The target is a DUF4242 domain-containing protein from Chloroflexia bacterium.

Target sequence: MTQYMVVHSPTDDSEVHTDPPTRLKEMAEDLGREDSFPRWINAYATDLTDDRIFSMWEAPNAASVRDAMERYGFLNHLDPKVFAIREWGPKDVLDVDNEGE

Starting binder sequence: NEEIRKLMEVLDERLSKVKNPDVIVFVRYLMATARNLAKKGVSLDDIERILFELIEKYSKELGFSDDVVELLRAVVRLLIMMYREEEEESQ

The two are predicted to dock like this:
């Protein structure tokens, strides 16, 4: 299982879609459980100075994330870019004794 | 523009208190739609009208309260103000 971040951005070449995404509850029920495959973890929206959304996933591969998004029409008005990611922060920095690198 | 910046701060504050994710996503839908219509050369008056119609249509489907509808309409007016300023600066 790998963590993925998806950056959802407006695209210049997109046509205006007929409908907004409306299946958020269904996707949350199906993919929000810790044992889901893939698992939708969170999404983040910025303030109005930016028009992107960032979503966080745990999945065996990027293709399963893309398939899930397509299946539910998740943010289908935006263009997704999927990145495999690794989280690190203060705890990881301060745990130098455990890393030894 | 100071007027736009102040309005944006007010609307961002109101949006930060919204708990319904459908509203958060719908704001981005409106922003993306406005961008696409503007790129196609649709007038700002027509863009505003179209976005208000989308709010009316989908507020019923998504169950948005009157307060949320008012907030979404204010966001649309902000978007139009921003695009109108861009037109003025390019002239």
């Amino acid at each position: 299982m790998t963590q993925y971040m998806v950056v959802h951005s407006p695209t210049d070449d997109s046509e205006v879609h007929t409908d907004p995404p409306t299946r958020l509850k269904e996707m949350a029920e199906d993919l929000g459980r810790e044992d889901s495959f893939p698992r939708w973890i969170n999404a983040y929206a910025t303030d109005l100075t930016d028009d992107r959304i960032f979503s966080m996933w745990e999945a065996p591969n990027a293709a399963s994330v893309r398939d899930a998004m397509e299946r539910y029409g998740f943010l289908n008005h935006l263009d997704p870019k999927v990145f495999a990611i690794r989280e690190w922060g203060p705890k990881d920095v301060l745990d130098v004794d455990n890393e030894g690198e | 523009n100071e007027e736009i910046r102040k309005l944006m701060e007010v609307l961002d504050e109101r949006l930060s208190k919204v708990k319904n994710p459908d509203v958060i996503v719908f704001v981005r839908y409106l922003m993306a739609t406005a961008r696409n219509l503007a790129k196609k050369g649709v007038s700002l008056d027509d863009i505003e009208r179209i976005l208000f119609e989308l709010i009316e249509k989908y507020s019923k489907e998504l169950g948005f309260s009157d307060d949320v509808v008012e907030l979404l309409r204010a966001v649309v007016r902000l978007l139009i103000m921003m695009y109108r300023e861009e037109e003025e600066e390019s002239q």

Every structure and every effect on binding described here is a computational prediction, not a measurement.

## Design 1

Problem: With glutamate in place of Asp12, glutamine in place of Val27, histidine in place of Arg35 and tyrosine in place of Lys57, does the starting binder, our reference, bind more or less avidly?

Solution: Less avidly, the prediction suggests. Binder Glu12 keeps the old contacts, including an awkward proximity to the target's similarly charged Asp47. Binder His35 only hydrogen-bonds to target Asp12 where arginine formed a salt bridge, which may contribute.

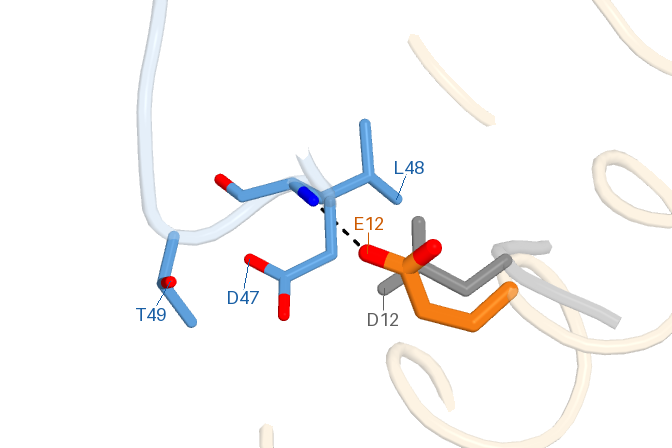
Glutamate in place of Asp12 near target Asp47, Leu48 and Thr49, with the old side chain gray, the new one orange and target residues blue. Throughout, dashed lines are the polar contacts of just the one model drawn; the text follows the consensus of the predictions, so the two can differ.

## Design 2

Problem: Classify the binder with tyrosine in place of Asp12, isoleucine in place of Val25 and alanine in place of Lys57 as affinity-enhancing, affinity-reducing or neutral.

Solution: Strongly affinity-reducing, as modelled. Ile25 touches the same target residues as valine: Pro21, Leu24 and Leu75. Tyr12 removes a charge repulsion but gives up the packing and backbone hydrogen bond with target Leu48, plausibly a poor exchange.

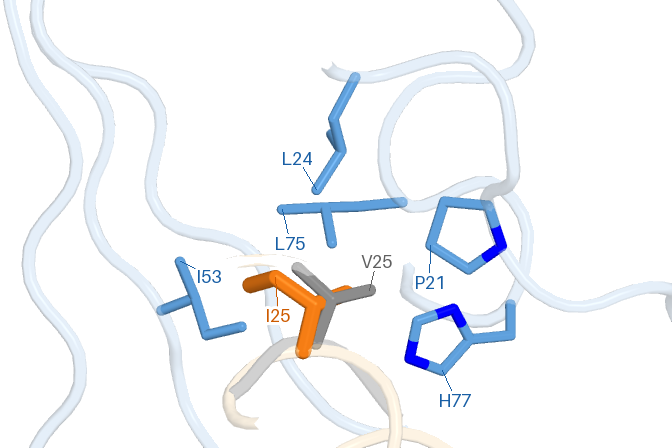
Isoleucine in place of Val25, with target Pro21, Leu24, Ile53, Leu75 and His77.

## Design 3

Problem: Do glutamates in place of the binder's Lys6 and Arg77 improve complementarity with the target?

Solution: No, predicted binding is about the same. Neither position steadily touches the target, which probably explains why reversing both charges matters so little.

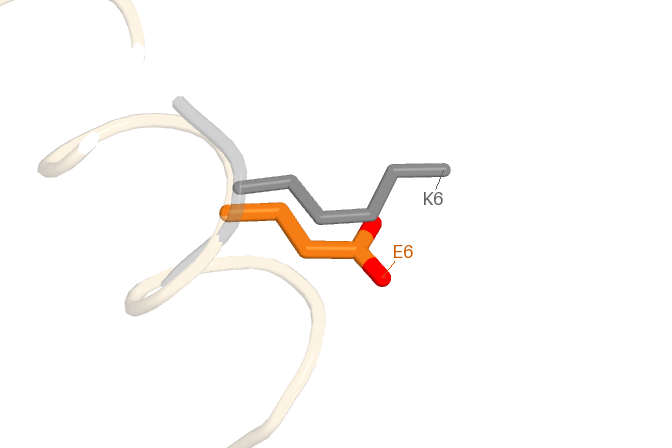
Glutamate in place of Lys6, with no target residue close enough to draw.

## Design 4

Problem: Might you tell me whether tyrosine in place of Leu11, alanine in place of Leu15 and isoleucine in place of Asp22 make a weaker binder?

Solution: Yes, a weaker binder is predicted. Tyr11 settles against target Leu48, but binder Ala15 no longer reaches it, and binder Asp12 loses its hold on target Asp47 and Leu48. Ile22 only grazes the target. The gains apparently fail to offset the losses around this hydrophobic side chain.

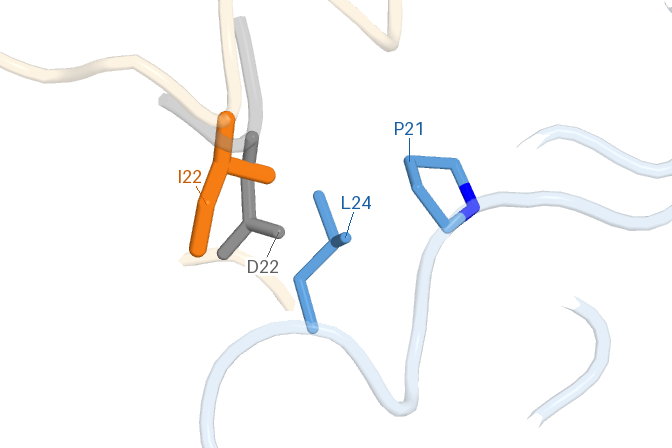
Isoleucine in place of Asp22, beside target Pro21 and Leu24.

## Design 5

Problem: With lysine in place of Arg28 and phenylalanine in place of Tyr29, both in helix 2, does the binder lose affinity?

Solution: No, it gains predicted affinity and becomes the reference. Arginine hydrogen-bonds to the target backbone at Thr46, Asp50 and Arg52; lysine exchanges Arg52 for Asp47. Its compact charged tip may fit better among this loop's carbonyl oxygens. Phe29 keeps tyrosine's packing on target Asp19, Pro20 and His77 and adds Thr18. Either replacement could be responsible.

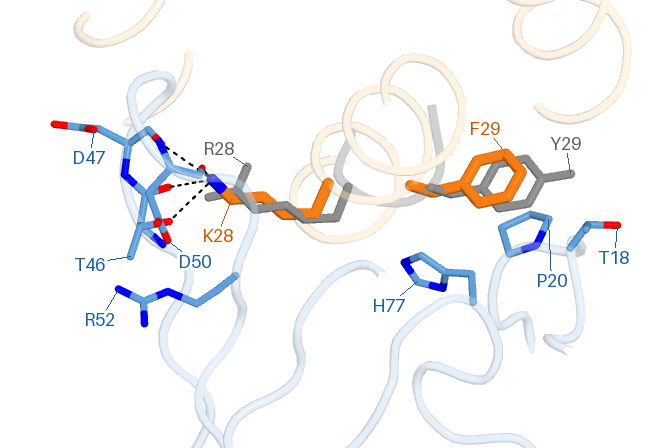
Lysine in place of Arg28 and phenylalanine in place of Tyr29, with target Thr18, Pro20, Thr46, Asp47, Asp50, Arg52 and His77.

## Design 6

Problem: How would serine in place of Asn1 and glutamine in place of Glu87 change the binder's engagement with the target?

Solution: Computed engagement is essentially unchanged. These positions lie near the binder's ends, without lasting target contact before or after.

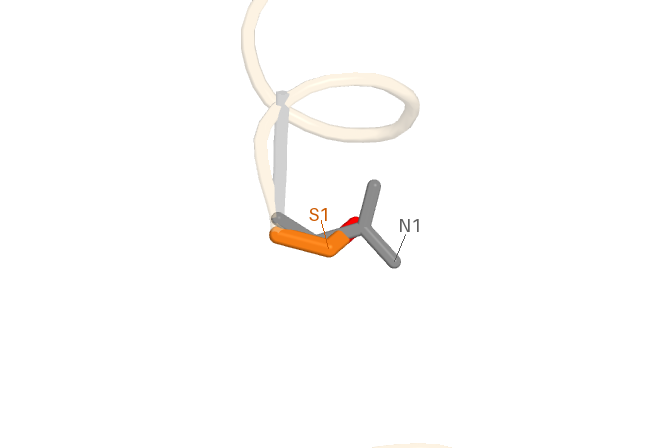
Serine in place of Asn1, with no target residue near enough to show.

## Design 7

Problem: With lysine in place of Ile24 and glutamine in place of Asn36, does the binder bind more or less avidly?

Solution: Apparently neither; modelled binding looks unchanged. Position 24 only brushes target Ala45 with either residue. Gln36 reaches target Val16, where asparagine merely skimmed Thr11, but this brings no evident benefit.

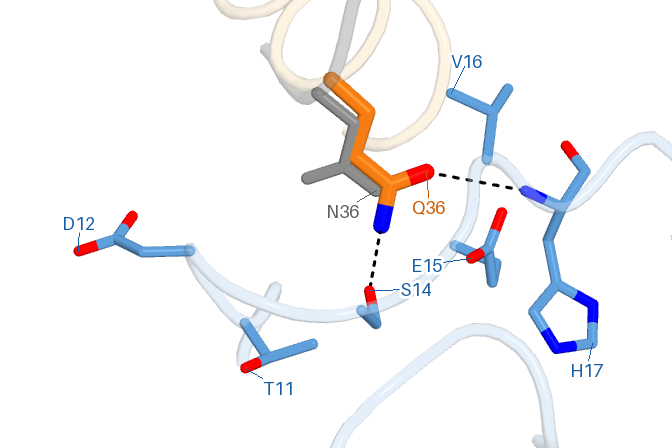
Glutamine in place of Asn36, with target Thr11, Asp12 and Ser14 through His17.

## Design 8

Problem: Is the binder with valine in place of Asp22 and isoleucine in place of Tyr58 affinity-enhancing, affinity-reducing or neutral?

Solution: Affinity-reducing, by prediction. Val22 remains peripheral. Ile58, in helix 3, still touches target Pro20 but cannot make tyrosine's hydrogen bond to Asp19, and binder Phe26 slips off Pro20. Thinner aromatic packing around this proline may be the cost.

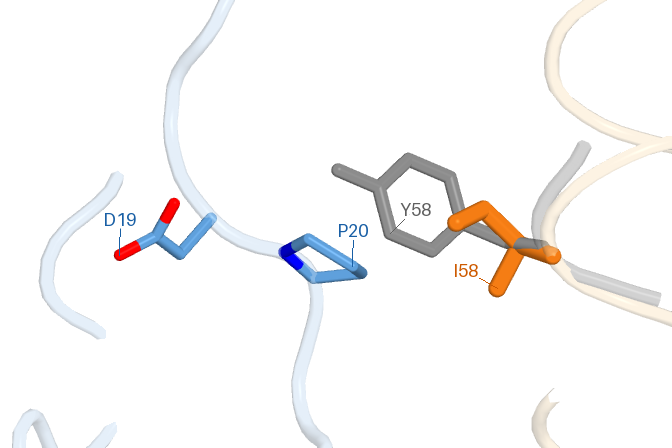
Isoleucine in place of Tyr58, beside target Asp19 and Pro20.

## Design 9

Problem: Do phenylalanine in place of Leu11 and arginine in place of Lys28 improve the binder's complementarity?

Solution: No, predicted binding worsens greatly. Phe11, like leucine, hardly meets target Leu48, and binder Met31 loses contact with it. Arg28 bonds to the backbone of target Thr46 but misses Asp47 and Asp50, suggesting a poorer fit in the loop.

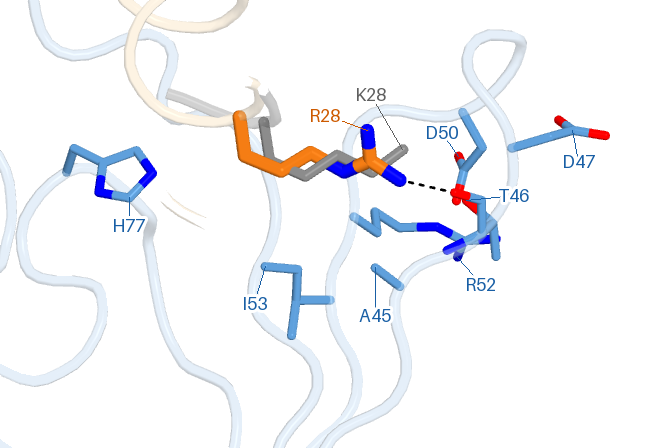
Arginine in place of Lys28, with target Ala45, Thr46, Asp47, Asp50, Arg52, Ile53 and His77.

## Design 10

Problem: Would phenylalanine in place of Leu11, now with isoleucine in place of Lys28, make a weaker binder?

Solution: Yes, a much weaker one is expected. Ile28 lies against target Asp51, Ile53 and Leu78, but its hydrocarbon side chain cannot supply lysine's hydrogen bonds. That loss is a likely cause, although Phe11, still at the margin, could share the blame here and in design 9.

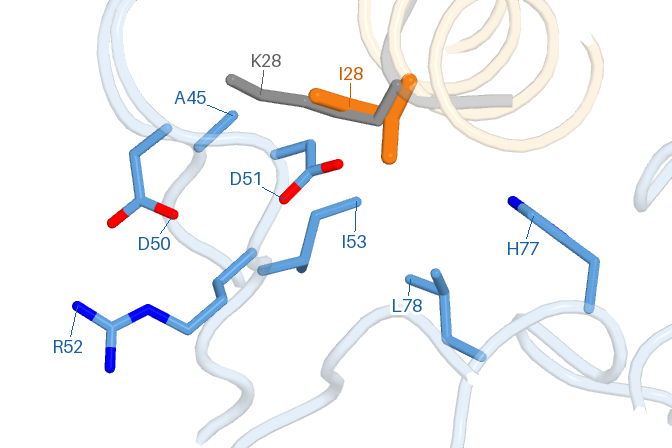
Isoleucine in place of Lys28, with target Ala45, Asp50 through Ile53, His77 and Leu78.

## Design 11

Problem: With asparagine in place of Asp12, alanine in place of Leu15, threonine in place of Phe29 and phenylalanine in place of Tyr58, does the binder lose affinity?

Solution: No, predicted affinity is preserved, and the reference stays. Asn12 keeps aspartate's contacts without the repulsion, while Ala15 loses target Leu48. Thr29 hydrogen-bonds to target His77 but abandons Thr18, Asp19 and Pro20. Binder Phe58 covers that stretch, though without tyrosine's hydrogen bond. Gains and losses may cancel.

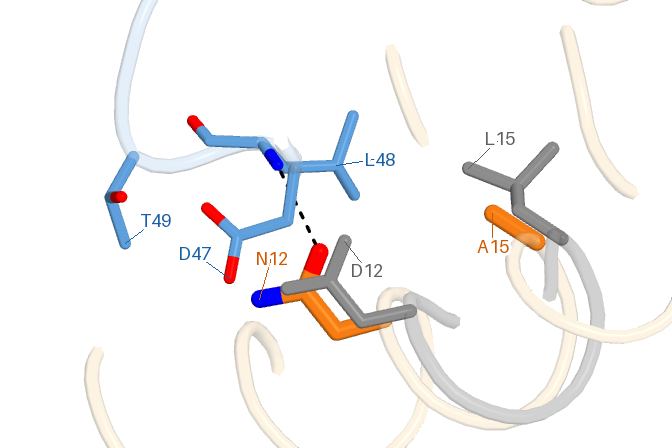
Asparagine in place of Asp12 and alanine in place of Leu15, near target Asp47, Leu48 and Thr49.

## Design 12

Problem: How would glutamine in place of Ile24, proline in place of Phe29 and tyrosine in place of Arg35 change the binder's engagement?

Solution: They sharply weaken modelled engagement. Gln24 makes no steady contact. Pro29 loses all of phenylalanine's packing and, lacking a backbone amide hydrogen, may distort helix 2. Tyr35 forfeits arginine's contact with target Pro10 and its salt bridge, which in the reference goes to Asp51.

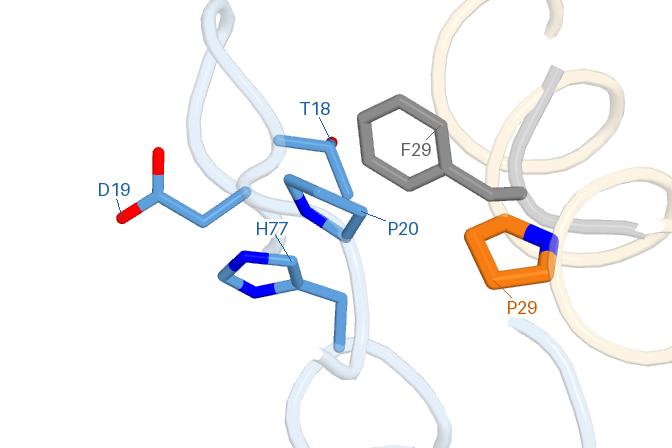
Proline in place of Phe29, with target Thr18, Asp19, Pro20 and His77.

## Design 13

Problem: With arginine in place of Met8, valine in place of Thr33, lysine in place of Asn36 and asparagine in place of Gly63, does the binder bind more or less avidly?

Solution: More avidly, the model suggests, so this becomes the reference. Lys36 forms a salt bridge with target Asp13, hydrogen-bonds to Thr11 and the backbone of Asp13 and Glu15, and rests on Val16. A positive charge seems to suit this acidic loop, given that the glutamine of design 7 brought no gain. Credit remains shared, however: Arg8 adds target Thr49 to methionine's Leu48 contact, Val33 grazes target Val16 and His17, and binder Leu37 now meets Val16. Asn63 stays clear of the target.

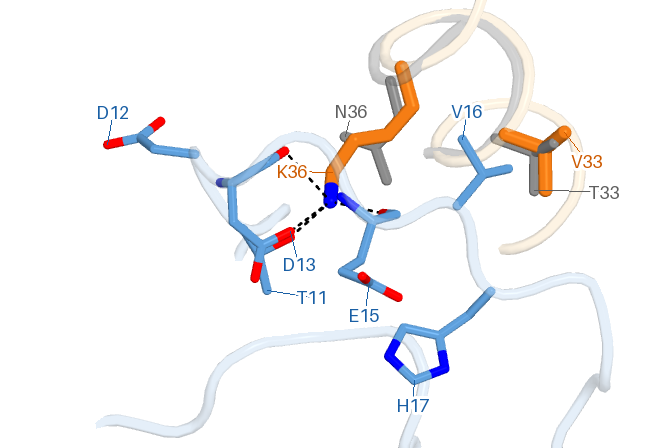
Lysine in place of Asn36 and valine in place of Thr33, with target Thr11 through Asp13 and Glu15 through His17.

## Design 14

Problem: How would you classify the binder with glutamate in place of Pro21 and arginine in place of Lys28: affinity-enhancing, affinity-reducing or neutral?

Solution: Markedly affinity-reducing, as computed. Binder position 21 scarcely touches target Leu24 either way. Arg28 bonds to the backbone of target Arg52 instead of Asp47, and binder Lys36 loses its Thr11 hydrogen bond and Asp13 salt bridge. The bulkier arginine may shift the helix, though Glu21 could also contribute.

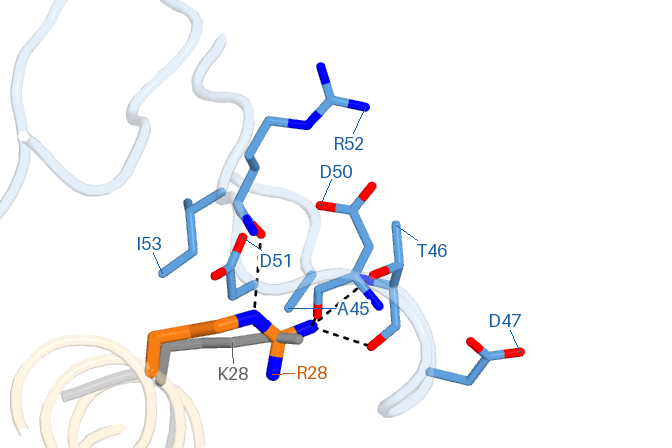
Arginine in place of Lys28, with target Ala45 through Asp47 and Asp50 through Ile53.

## Design 15

Problem: Do glutamine in place of Lys40, threonine in place of Tyr58 and isoleucine in place of Leu62 improve the binder's complementarity?

Solution: No, computed binding worsens. Gln40 trades packing on target Val16 for a backbone hydrogen bond to Ser14. Thr58 loses tyrosine's hydrogen bonds to target Thr18 and Asp19 and nearly leaves Pro20, while Ile62 draws back from target Thr22. These residues seem to lack the necessary reach from helix 3.

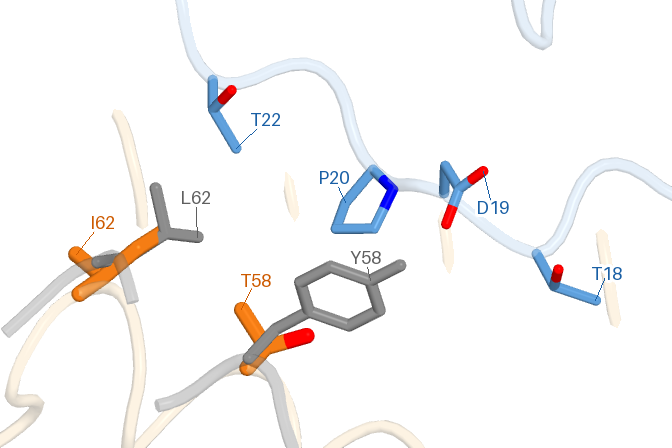
Threonine in place of Tyr58 and isoleucine in place of Leu62, with target Thr18, Asp19, Pro20 and Thr22.

## Design 16

Problem: I wonder whether arginine in place of Lys28 and glutamine in place of Arg35 make a weaker binder?

Solution: Yes, weaker by prediction. Arg28 misses the backbone of target Asp47 and Asp50, reaching Arg52 instead. Uncharged Gln35 still lies on target Pro10 but cannot form the salt bridge with Asp51. Both losses may matter.

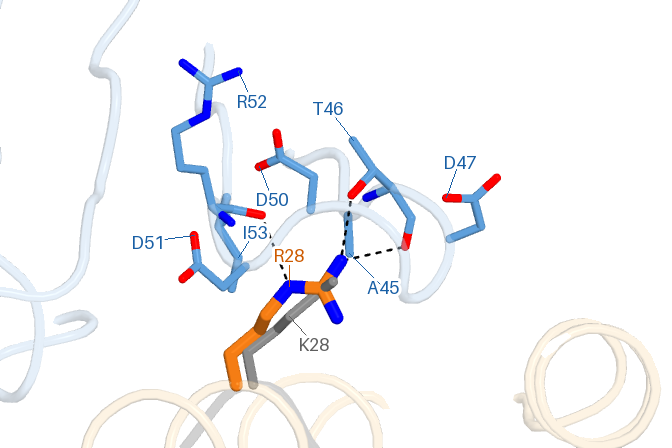
Arginine in place of Lys28, among target Ala45 through Asp47 and Asp50 through Ile53.

## Design 17

Problem: With valine in place of Ala32, arginine in place of Glu48 and tyrosine in place of Leu78, does the binder lose affinity?

Solution: No, predicted affinity rises, and this is the new reference. Ala32 only skims target His77 and Leu78, whereas valine packs against Pro10, Asp51 and His77, apparently filling spare room. Binder Arg48 has no steady contact, and Tyr78, like leucine, just brushes target Leu48, although binder Leu11 now packs there. Valine is the likeliest contributor, but it is not tested alone.

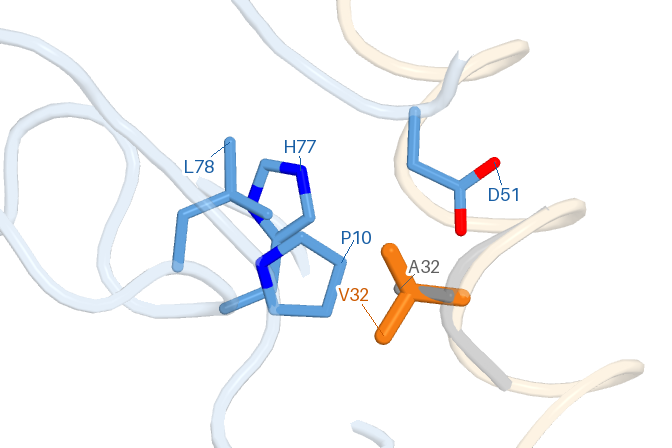
Valine in place of Ala32, with target Pro10, Asp51, His77 and Leu78.

## Design 18

Problem: How would methionine in place of Phe26, tyrosine in place of Lys28 and aspartate in place of Lys36 change the binder's engagement?

Solution: They greatly weaken predicted engagement. Met26 leaves target Pro20. Tyr28 still bonds to target Thr46 but not to the backbone of Asp47 or Asp50. Asp36 loses all of lysine's contacts, probably repelled by the acidic loop carrying target Asp13 and Glu15.

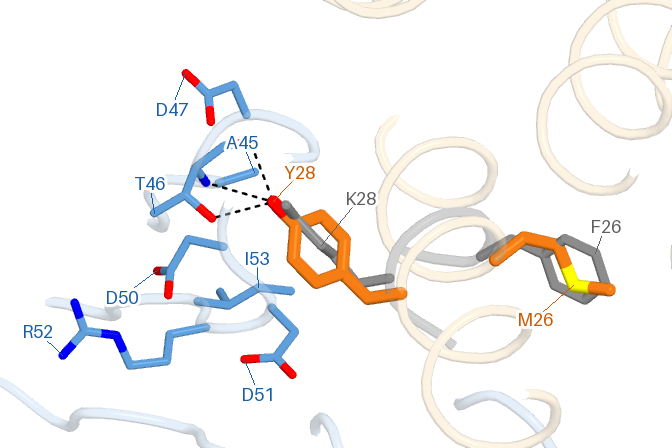
Tyrosine in place of Lys28 and methionine in place of Phe26, with target Ala45 through Asp47 and Asp50 through Ile53.

## Design 19

Problem: With tyrosine in place of Phe26, isoleucine in place of Phe29, methionine in place of Leu37 and valine in place of Leu54, does the binder bind more or less avidly?

Solution: Less avidly, as modelled. Tyr26 and Val54 retain target Pro20 and Thr18, respectively, but Met37 loosens from Val16. Ile29 keeps only target His77, giving up Thr18 through Pro20. Unlike in design 11, the lost packing seems to go uncompensated.

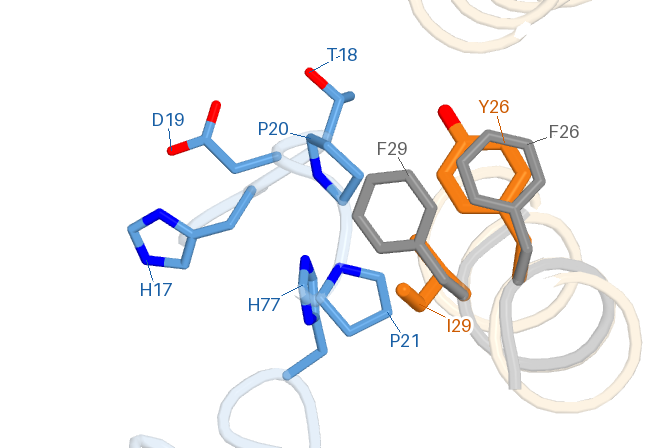
Isoleucine in place of Phe29 and tyrosine in place of Phe26, with target His17 through Pro21 and His77.

## What the target wants

Design 17 is the best overall, carrying forward the replacements from designs 5 and 13. It is predicted to bind far better than the start, with a confidently modelled interface.

Final binder sequence: NEEIRKLREVLDERLSKVKNPDVIVFVKFLMVVARKLAKKGVSLDDIRRILFELIEKYSKELNFSDDVVELLRAVVRYLIMMYREEEEESQ

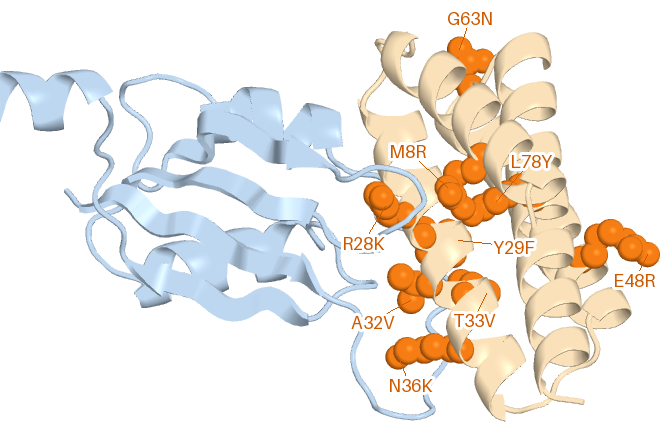
The final complex, target pale blue and binder pale orange, with side chains that differ from the start as orange spheres.

The predictions favor a helix 2 that offers positive side chains to the target's acidic loops: Lys28 to the backbone at Thr46, Asp47 and Asp50, Arg35 to Asp51, and Lys36 to Thr11, Asp13 and Glu15. Between them, they favor modest hydrophobic bulk, with binder Val25 against target Pro21, Leu24 and Leu75, and binder Val32 against target Pro10 and His77.

They also favor aromatic cover for target Thr18 through Pro20, supplied by binder Phe26, Phe29 and Tyr58. Helix 1 should surround target Leu48, using binder Arg8, Leu11, Leu15 and a small polar residue at position 12.

Although the replacements always come in groups, the predictions argue against anything but lysine at binder position 28, including arginine. They likewise disfavor proline at 29, losing the charge at 35, an acid at 36, and short branched side chains at 58. Replacements confined to positions away from the target make little predicted difference.